Student: The target is a PWWP domain-containing protein from Pancrustacea: MTEGYKLGDLVWAKMKGFSPWPGRVSIPTPELKHPKKGMSVQCIYFFGTNNYAWIEEHNIKPYQEHKEQLIKSSKSAAFKEACNQIEDYIVHPEVR

The starting nanobody, numbered sequentially along its chain, is: EVQLVESGGGLVQAGGSLRLSCVASGITDGLGHMAWYRQPPGNERDWVATILNSIKVYADSVKGRFTVSRDNAKNTLYLQMNSLEPEDTATYYCWDRSNRIWGQGTLVTVSS

Computed backbone of the complex, before any changes:
Amino acid sequence: MTEGYKLGDLVWAKMKGFSPWPGRVSIPTPELKHPKKGMSVQCIYFFGTNNYAWIEEHNIKPYQEHKEQLIKSSKSAAFKEACNQIEDYIVHPEVR
Amino acid sequence: EVQLVESGGGLVQAGGSLRLSCVASGITDGLGHMAWYRQPPGNERDWVATILNSIKVYADSVKGRFTVSRDNAKNTLYLQMNSLEPEDTATYYCWDRSNRIWGQGTLVTVSS
């Protein structure tokens, strides 16, 4: 049985107009307005771009389980940098 | 204040097994993101394994031989080391990202 997302979980998150992007489940900043009641969302911190957004849970996938496929989602420098940052986050404890 | 204390190191013959423990003491918000590192004699500290919630990731050199785990009730991180090789000789350290602290290390010596 699959559990829901927990704070700190590493994920791929999909926003309209972008490839799936590496991020982590995070606490929202005070400036980030919560969506309307009844939506199943998680606050996601996006590696590379260093921003936060509310993402519906159906647009989120666990990072490690989907890495092999999704790390190939884009060839852009920004995407590659984001992927480098999440991998550094896993290995180097002092990386944000 | 949080402190990490590693234990379980020692002398073991090649092919043998050891289980390292890292006991966290003090007030913590959890053991969500922790890692094992090792420092071979005369060398830099190298990453070994990370545990982040349910995710476990290993360095290529230890995959299939080492398993990281934790027992949140005991505030303890474990490293099960099987099929040990002389190249695994190092001081092993645990790291807790939530509190940004290192343990003081436990020495593992693998003889040929």

Tutor: Every structure and binding effect here is inferred by computation rather than observed.

Student: Is the binder predicted to bind better with T50D and L52Y?

Tutor: No, worse, and it has no reliable pose. In CDR2, T50 packs on the target's I90 and hydrogen-bonds to its backbone, while L52 rests on target L10. A charge and a bulky ring may suit these hydrophobic neighbours poorly. The starting design remains the baseline.

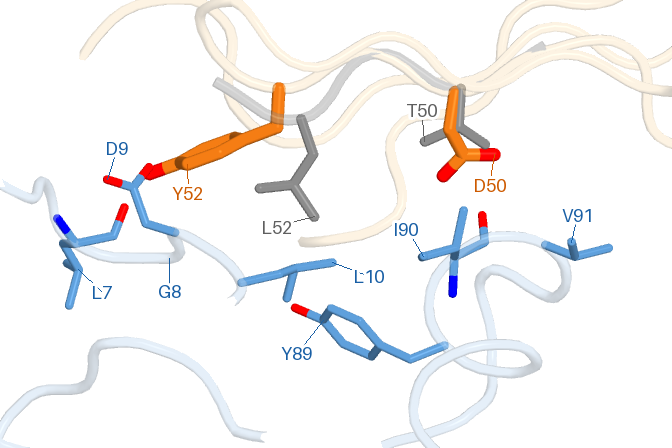
T50D and L52Y overlaid on the baseline pose near target L10 and I90, with old side chains gray, new ones orange and target residues blue. Throughout, dashed lines are the polar contacts of just the one model drawn; the text counts only contacts that most of the models share.

Student: Would the R97M variant be expected to bind better or worse?

Tutor: Worse. R97, in CDR3, lies against target Y89 and hydrogen-bonds to the backbone of P93 and V95. Methionine's side chain cannot donate those bonds, which may explain why no convincing pose emerges.

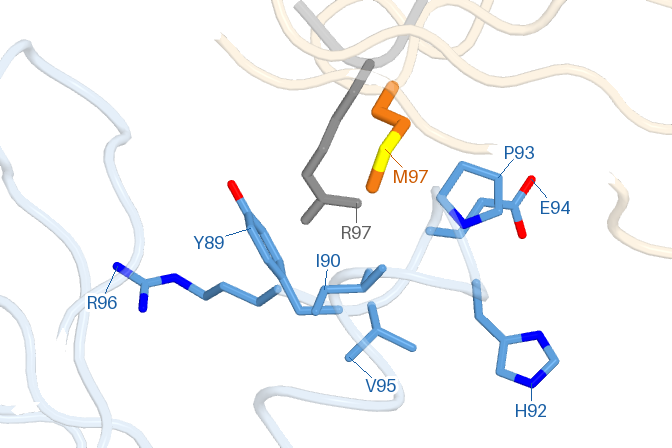
R97M overlaid on the baseline pose near target Y89, P93 and V95.

Student: If the binder carried H33K, V57M and W95T, would modelled binding get stronger?

Tutor: No, it would weaken. H33 in CDR1, V57 and W95 pack against target Y89, I90 and P93, respectively. Giving up two rings could remove useful flat surfaces, but the variant's placement is uncertain, and no substitution can be singled out.

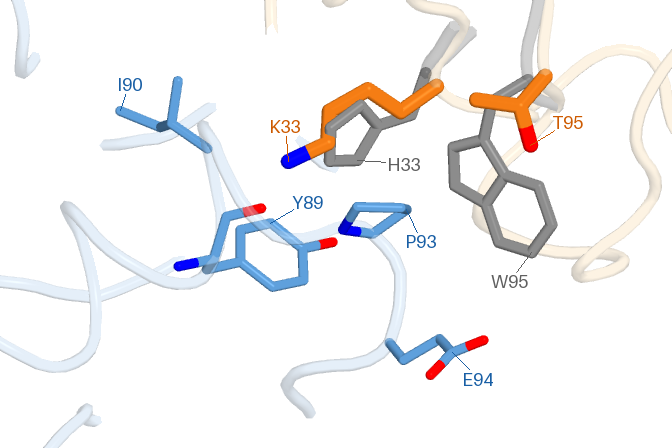
H33K and W95T overlaid on the baseline pose near target Y89 and P93.

Student: How would you sort T50F with N53R: stronger, weaker or unchanged?

Tutor: A weaker binder, by prediction, with no dependable pose. N53 hydrogen-bonds to target D9 and the backbone of L7. Arginine may be too long to reproduce that arrangement, and phenylalanine lacks the hydroxyl that T50 offers to I90.

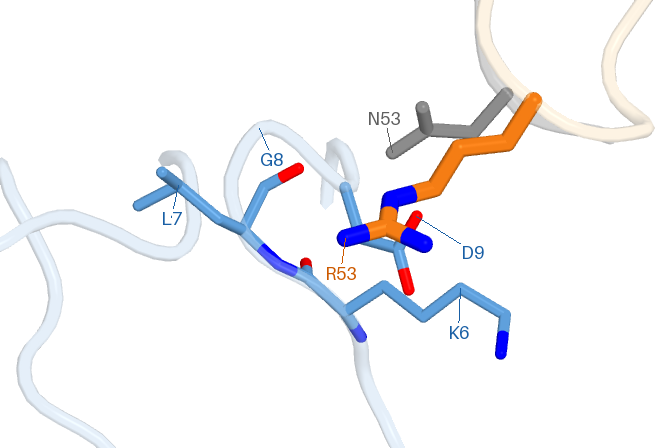
N53R overlaid on the baseline pose near target K6, L7 and D9.

Student: Do T50Q and R97Y reduce the computed affinity?

Tutor: Yes, it seems to decrease, and the pose is unresolved. Both new residues can hydrogen-bond, but their shapes may not fit the target backbone as T50 and R97 do.

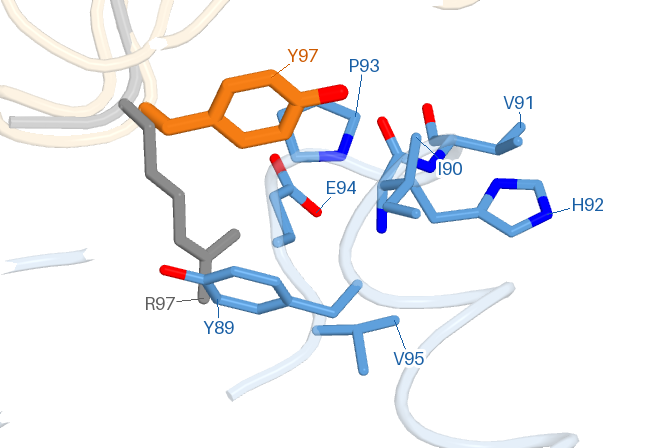
R97Y overlaid on the baseline pose near target Y89, P93 and V95.

Student: Are G32L, L52V and V57H predicted to strengthen or weaken binding?

Tutor: To strengthen it greatly. G32 has no steady contact, whereas leucine reaches target L7. The smaller V52 still meets L10. H57 keeps the packing on I90 and also packs against and hydrogen-bonds to Q64. Elsewhere, the binder's R100 now touches target R96. The added hydrophobic and polar contacts plausibly help, though the credit belongs to the set. This variant becomes the baseline.

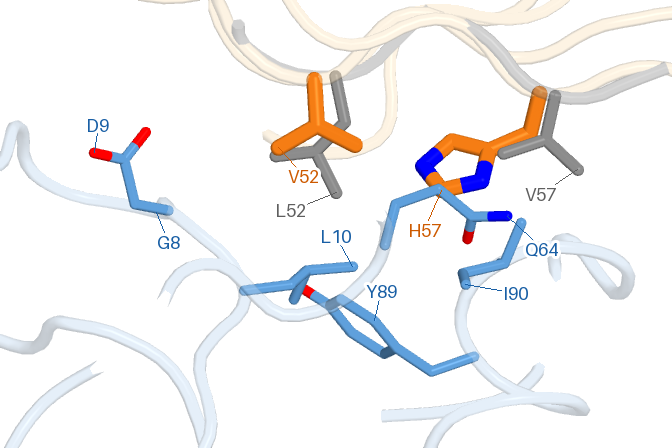
L52V and V57H with target L10, Q64 and I90.

Student: Does the binder bind better in the predictions with R97K and N99H?

Tutor: Yes, better. Like arginine in the baseline, K97 packs on target Y89 and hydrogen-bonds to the backbone of Y89, H92 and V95, and it adds P93. Its compact charged tip may fit well among those carbonyls. Position 99 makes no steady contact before or after, though an indirect effect is possible. Both substitutions join the baseline.

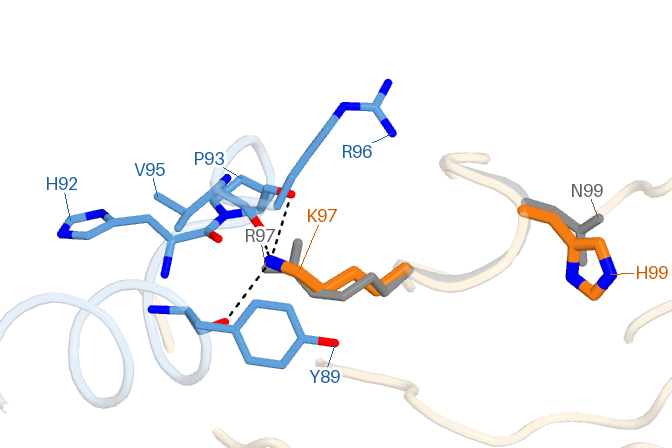
R97K and N99H with target Y89, H92, P93 and V95.

Student: Would T50I with V52R be expected to bind better or worse?

Tutor: Far worse, without a credible pose. Isoleucine keeps threonine's branching but loses the hydroxyl for bonding to target I90. Arginine puts a long, charged chain where valine only grazes G8 and L10. Either could be responsible.

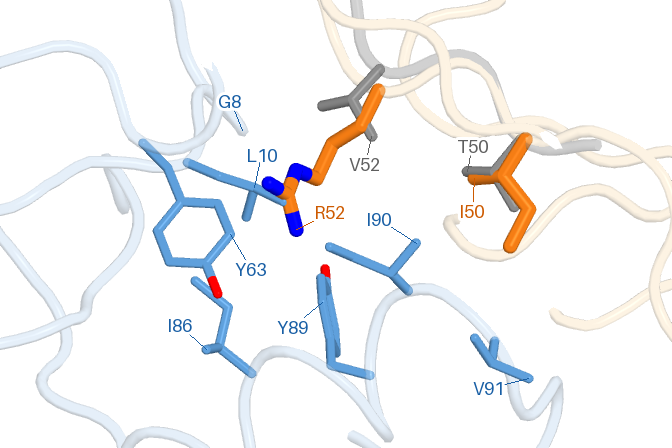
T50I and V52R overlaid on the baseline pose near target G8, L10 and I90.

Student: With H33K and N53Y, would predicted binding get stronger?

Tutor: No, it would weaken sharply, and the binder cannot be placed reliably. Lysine removes the ring lying on target Y89, while tyrosine may be too large to copy N53's bonds to L7 and D9.

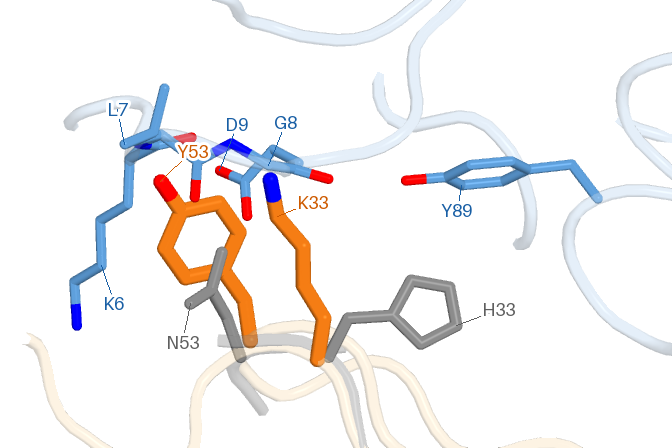
H33K and N53Y overlaid on the baseline pose near target L7, D9 and Y89.

Student: Where does K97W fall: stronger, weaker or unchanged?

Tutor: Much weaker in the predictions, with no settled pose. A rigid indole is unlikely to replace lysine's bonds to the target backbone. Together with the methionine and tyrosine variants, this suggests that position 97 needs a flexible, positively charged donor.

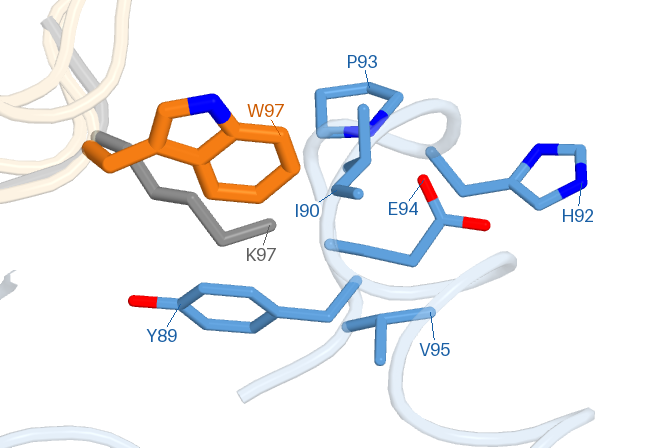
K97W overlaid on the baseline pose near target Y89, H92, P93 and V95.

Student: Do T50N, I55A and R100F reduce the modelled affinity?

Tutor: Yes, it seems to fall steeply. Phenylalanine removes the like-charge pairing of R100 with target R96, yet no trustworthy pose results. Alanine trims a side chain that brushes Q64, and asparagine may not match T50's fit against I90. Their effects cannot be separated.

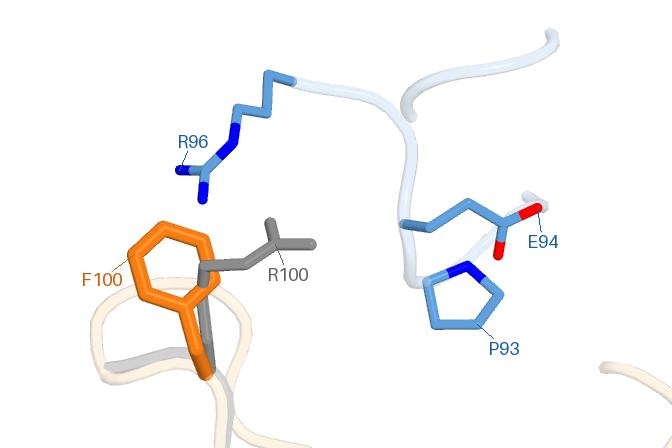
R100F overlaid on the baseline pose near target P93, E94 and R96.

Student: Are N53Q and I55L predicted to strengthen or weaken binding?

Tutor: To weaken it greatly, leaving the pose in doubt. Both look conservative, but glutamine's extra carbon may carry the amide past target L7 and D9, and leucine moves the branch point of the side chain beside Q64.

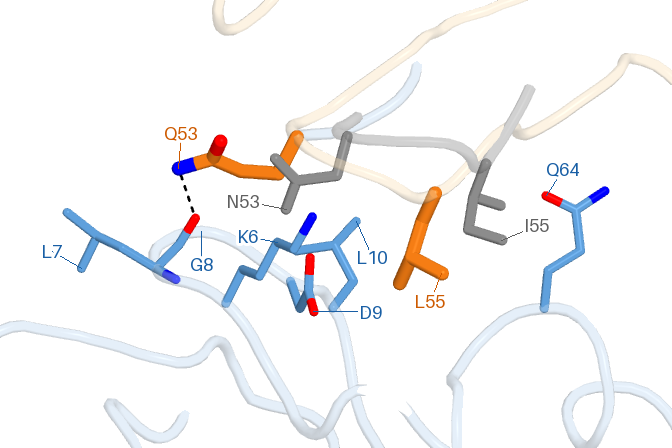
N53Q and I55L with target L7, D9 and Q64.

Student: Is binding computed to be better with N53R, H57Y and R100W?

Tutor: No, far worse. R53 forms a salt bridge with target D9, but loses the backbone bond to L7 and sits against the positively charged K6. Y57 keeps its packing but lacks the hydrogen bond to Q64. W100 spreads over P93, E94 and R96. The binder's L32 also shifts from L7 to G8, and K97 loses its bond to P93. The new contacts apparently cannot make up for these losses.

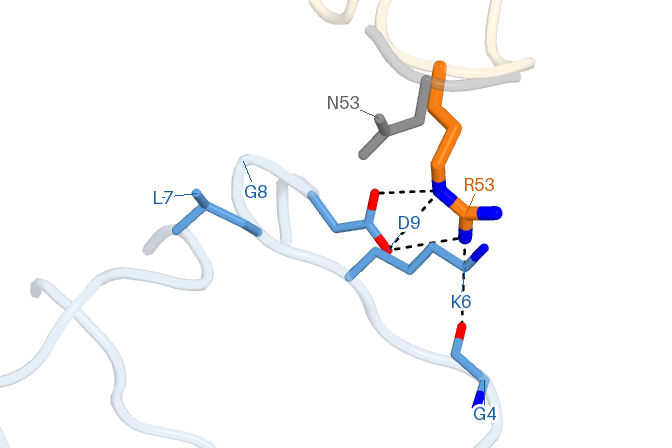
N53R with target K6, L7 and D9.

Student: Would K56P be expected to bind better or worse?

Tutor: Better. K56 has no steady contact, and proline only skims target Q64, so the contacts hardly explain it. Proline may stiffen CDR2 in a useful shape. It joins the baseline.

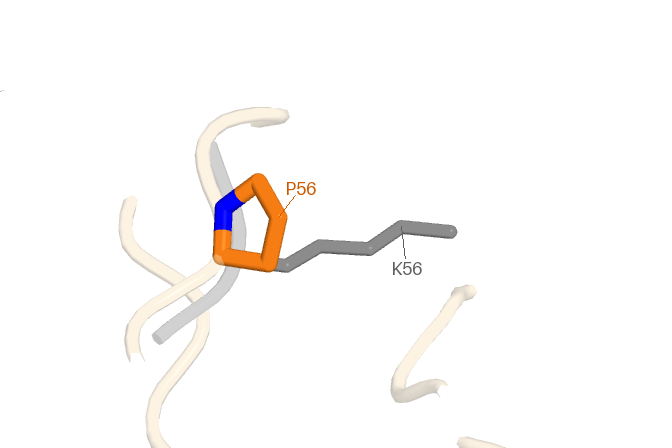
K56P, with no target residue close enough to be drawn.

Student: If the binder carried N53D, would modelled binding get stronger?

Tutor: No, it would weaken markedly, with no reliable pose. Aspartate is about the size of asparagine, but loses the amide donor and brings negative charge to target D9. Size alone seems insufficient here.

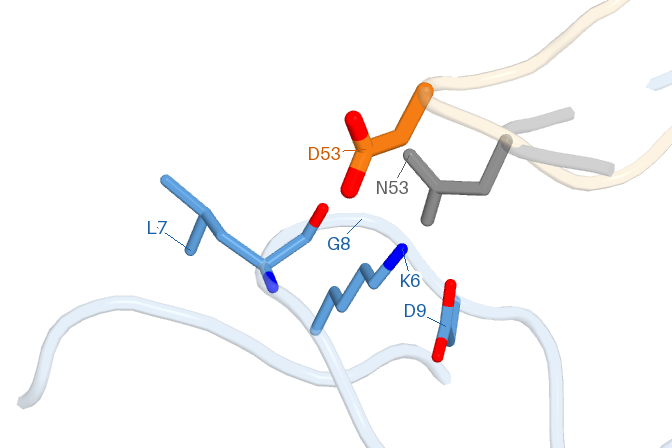
N53D overlaid beside target K6, L7 and D9.

Student: Which bin does V52W go in: stronger, weaker or unchanged?

Tutor: Much weaker, as predicted binding goes, and no clear pose forms. Valine packs on target L10, and tryptophan probably overfills that space, as tyrosine and arginine may also do.

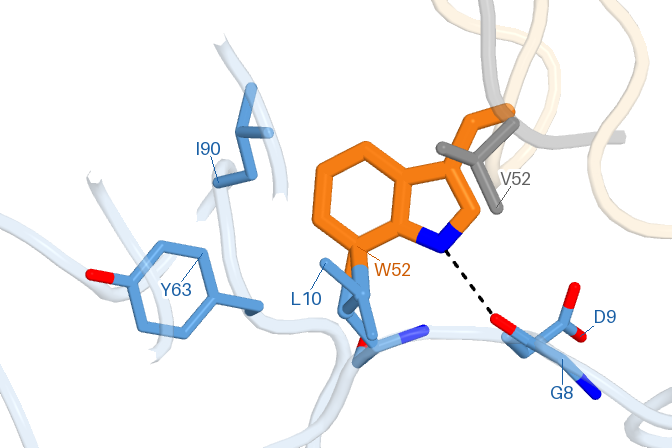
V52W with target G8, L10 and Y63.

Student: Do V52L and I55L reduce the predicted affinity?

Tutor: Yes, it seems to drop greatly. L52 still touches target L10, but L55 loses steady contact with Q64. The binder's L32, H33 and T50 also lose their packing on L7, Y89 and I90. Small shape changes may therefore shift the wider interface, though neither substitution is isolated.

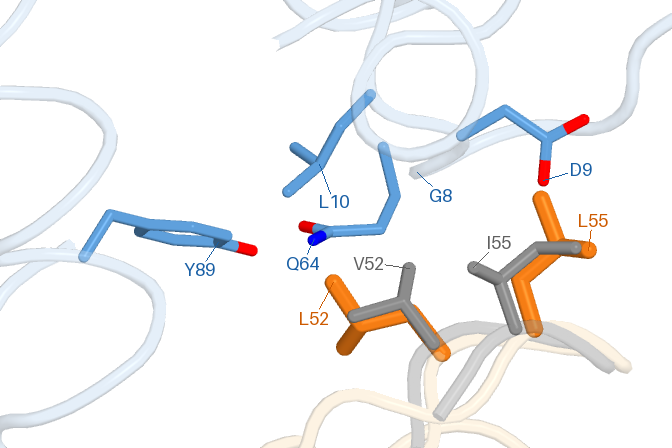
V52L and I55L with target L10, Q64 and Y89.

Student: Which design comes out best overall?

Tutor: The one carrying G32L, L52V, K56P, V57H, R97K and N99H, which has a confidently modelled interface and is predicted to bind far better than the start: EVQLVESGGGLVQAGGSLRLSCVASGITDGLLHMAWYRQPPGNERDWVATIVNSIPHYADSVKGRFTVSRDNAKNTLYLQMNSLEPEDTATYYCWDKSHRIWGQGTLVTVSS

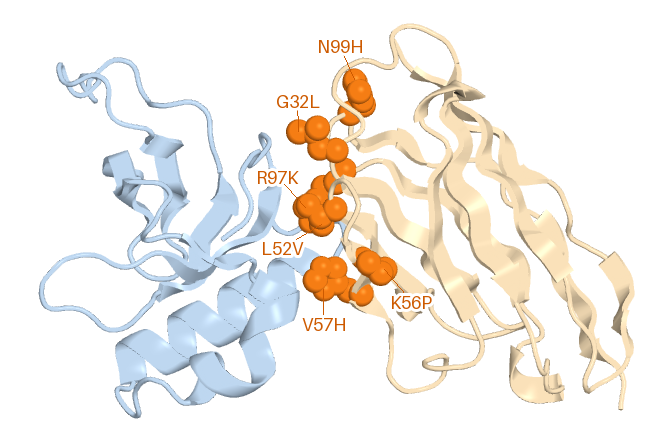
The final complex, with the target pale blue, the binder pale orange and side chains that differ from the start as orange spheres.

Student: What does this target want from a binder?

Tutor: Along the target's Y89 to V95 stretch, the predictions favor backbone hydrogen bonds with close packing. Lysine or arginine at binder position 97 and a small hydroxyl-bearing threonine at 50 supply both, while H33 rests on Y89. Aromatic Y37, W47, W95 and W102 cover I90, V91 and P93, though only W95 is varied, and never alone.

Around target L7, D9 and L10, they favor leucine at 32, the short neutral amide of N53 and a compact valine at 52. Near Q64, they favor isoleucine at 55, proline at 56 and a hydrogen-bonding histidine at 57.

The clearest things to avoid are uncharged residues at 97, bulk at 52 and negative charge at 53. Every variant replacing T50 or I55, or enlarging N53, also fares worse in the predictions, but always alongside other substitutions.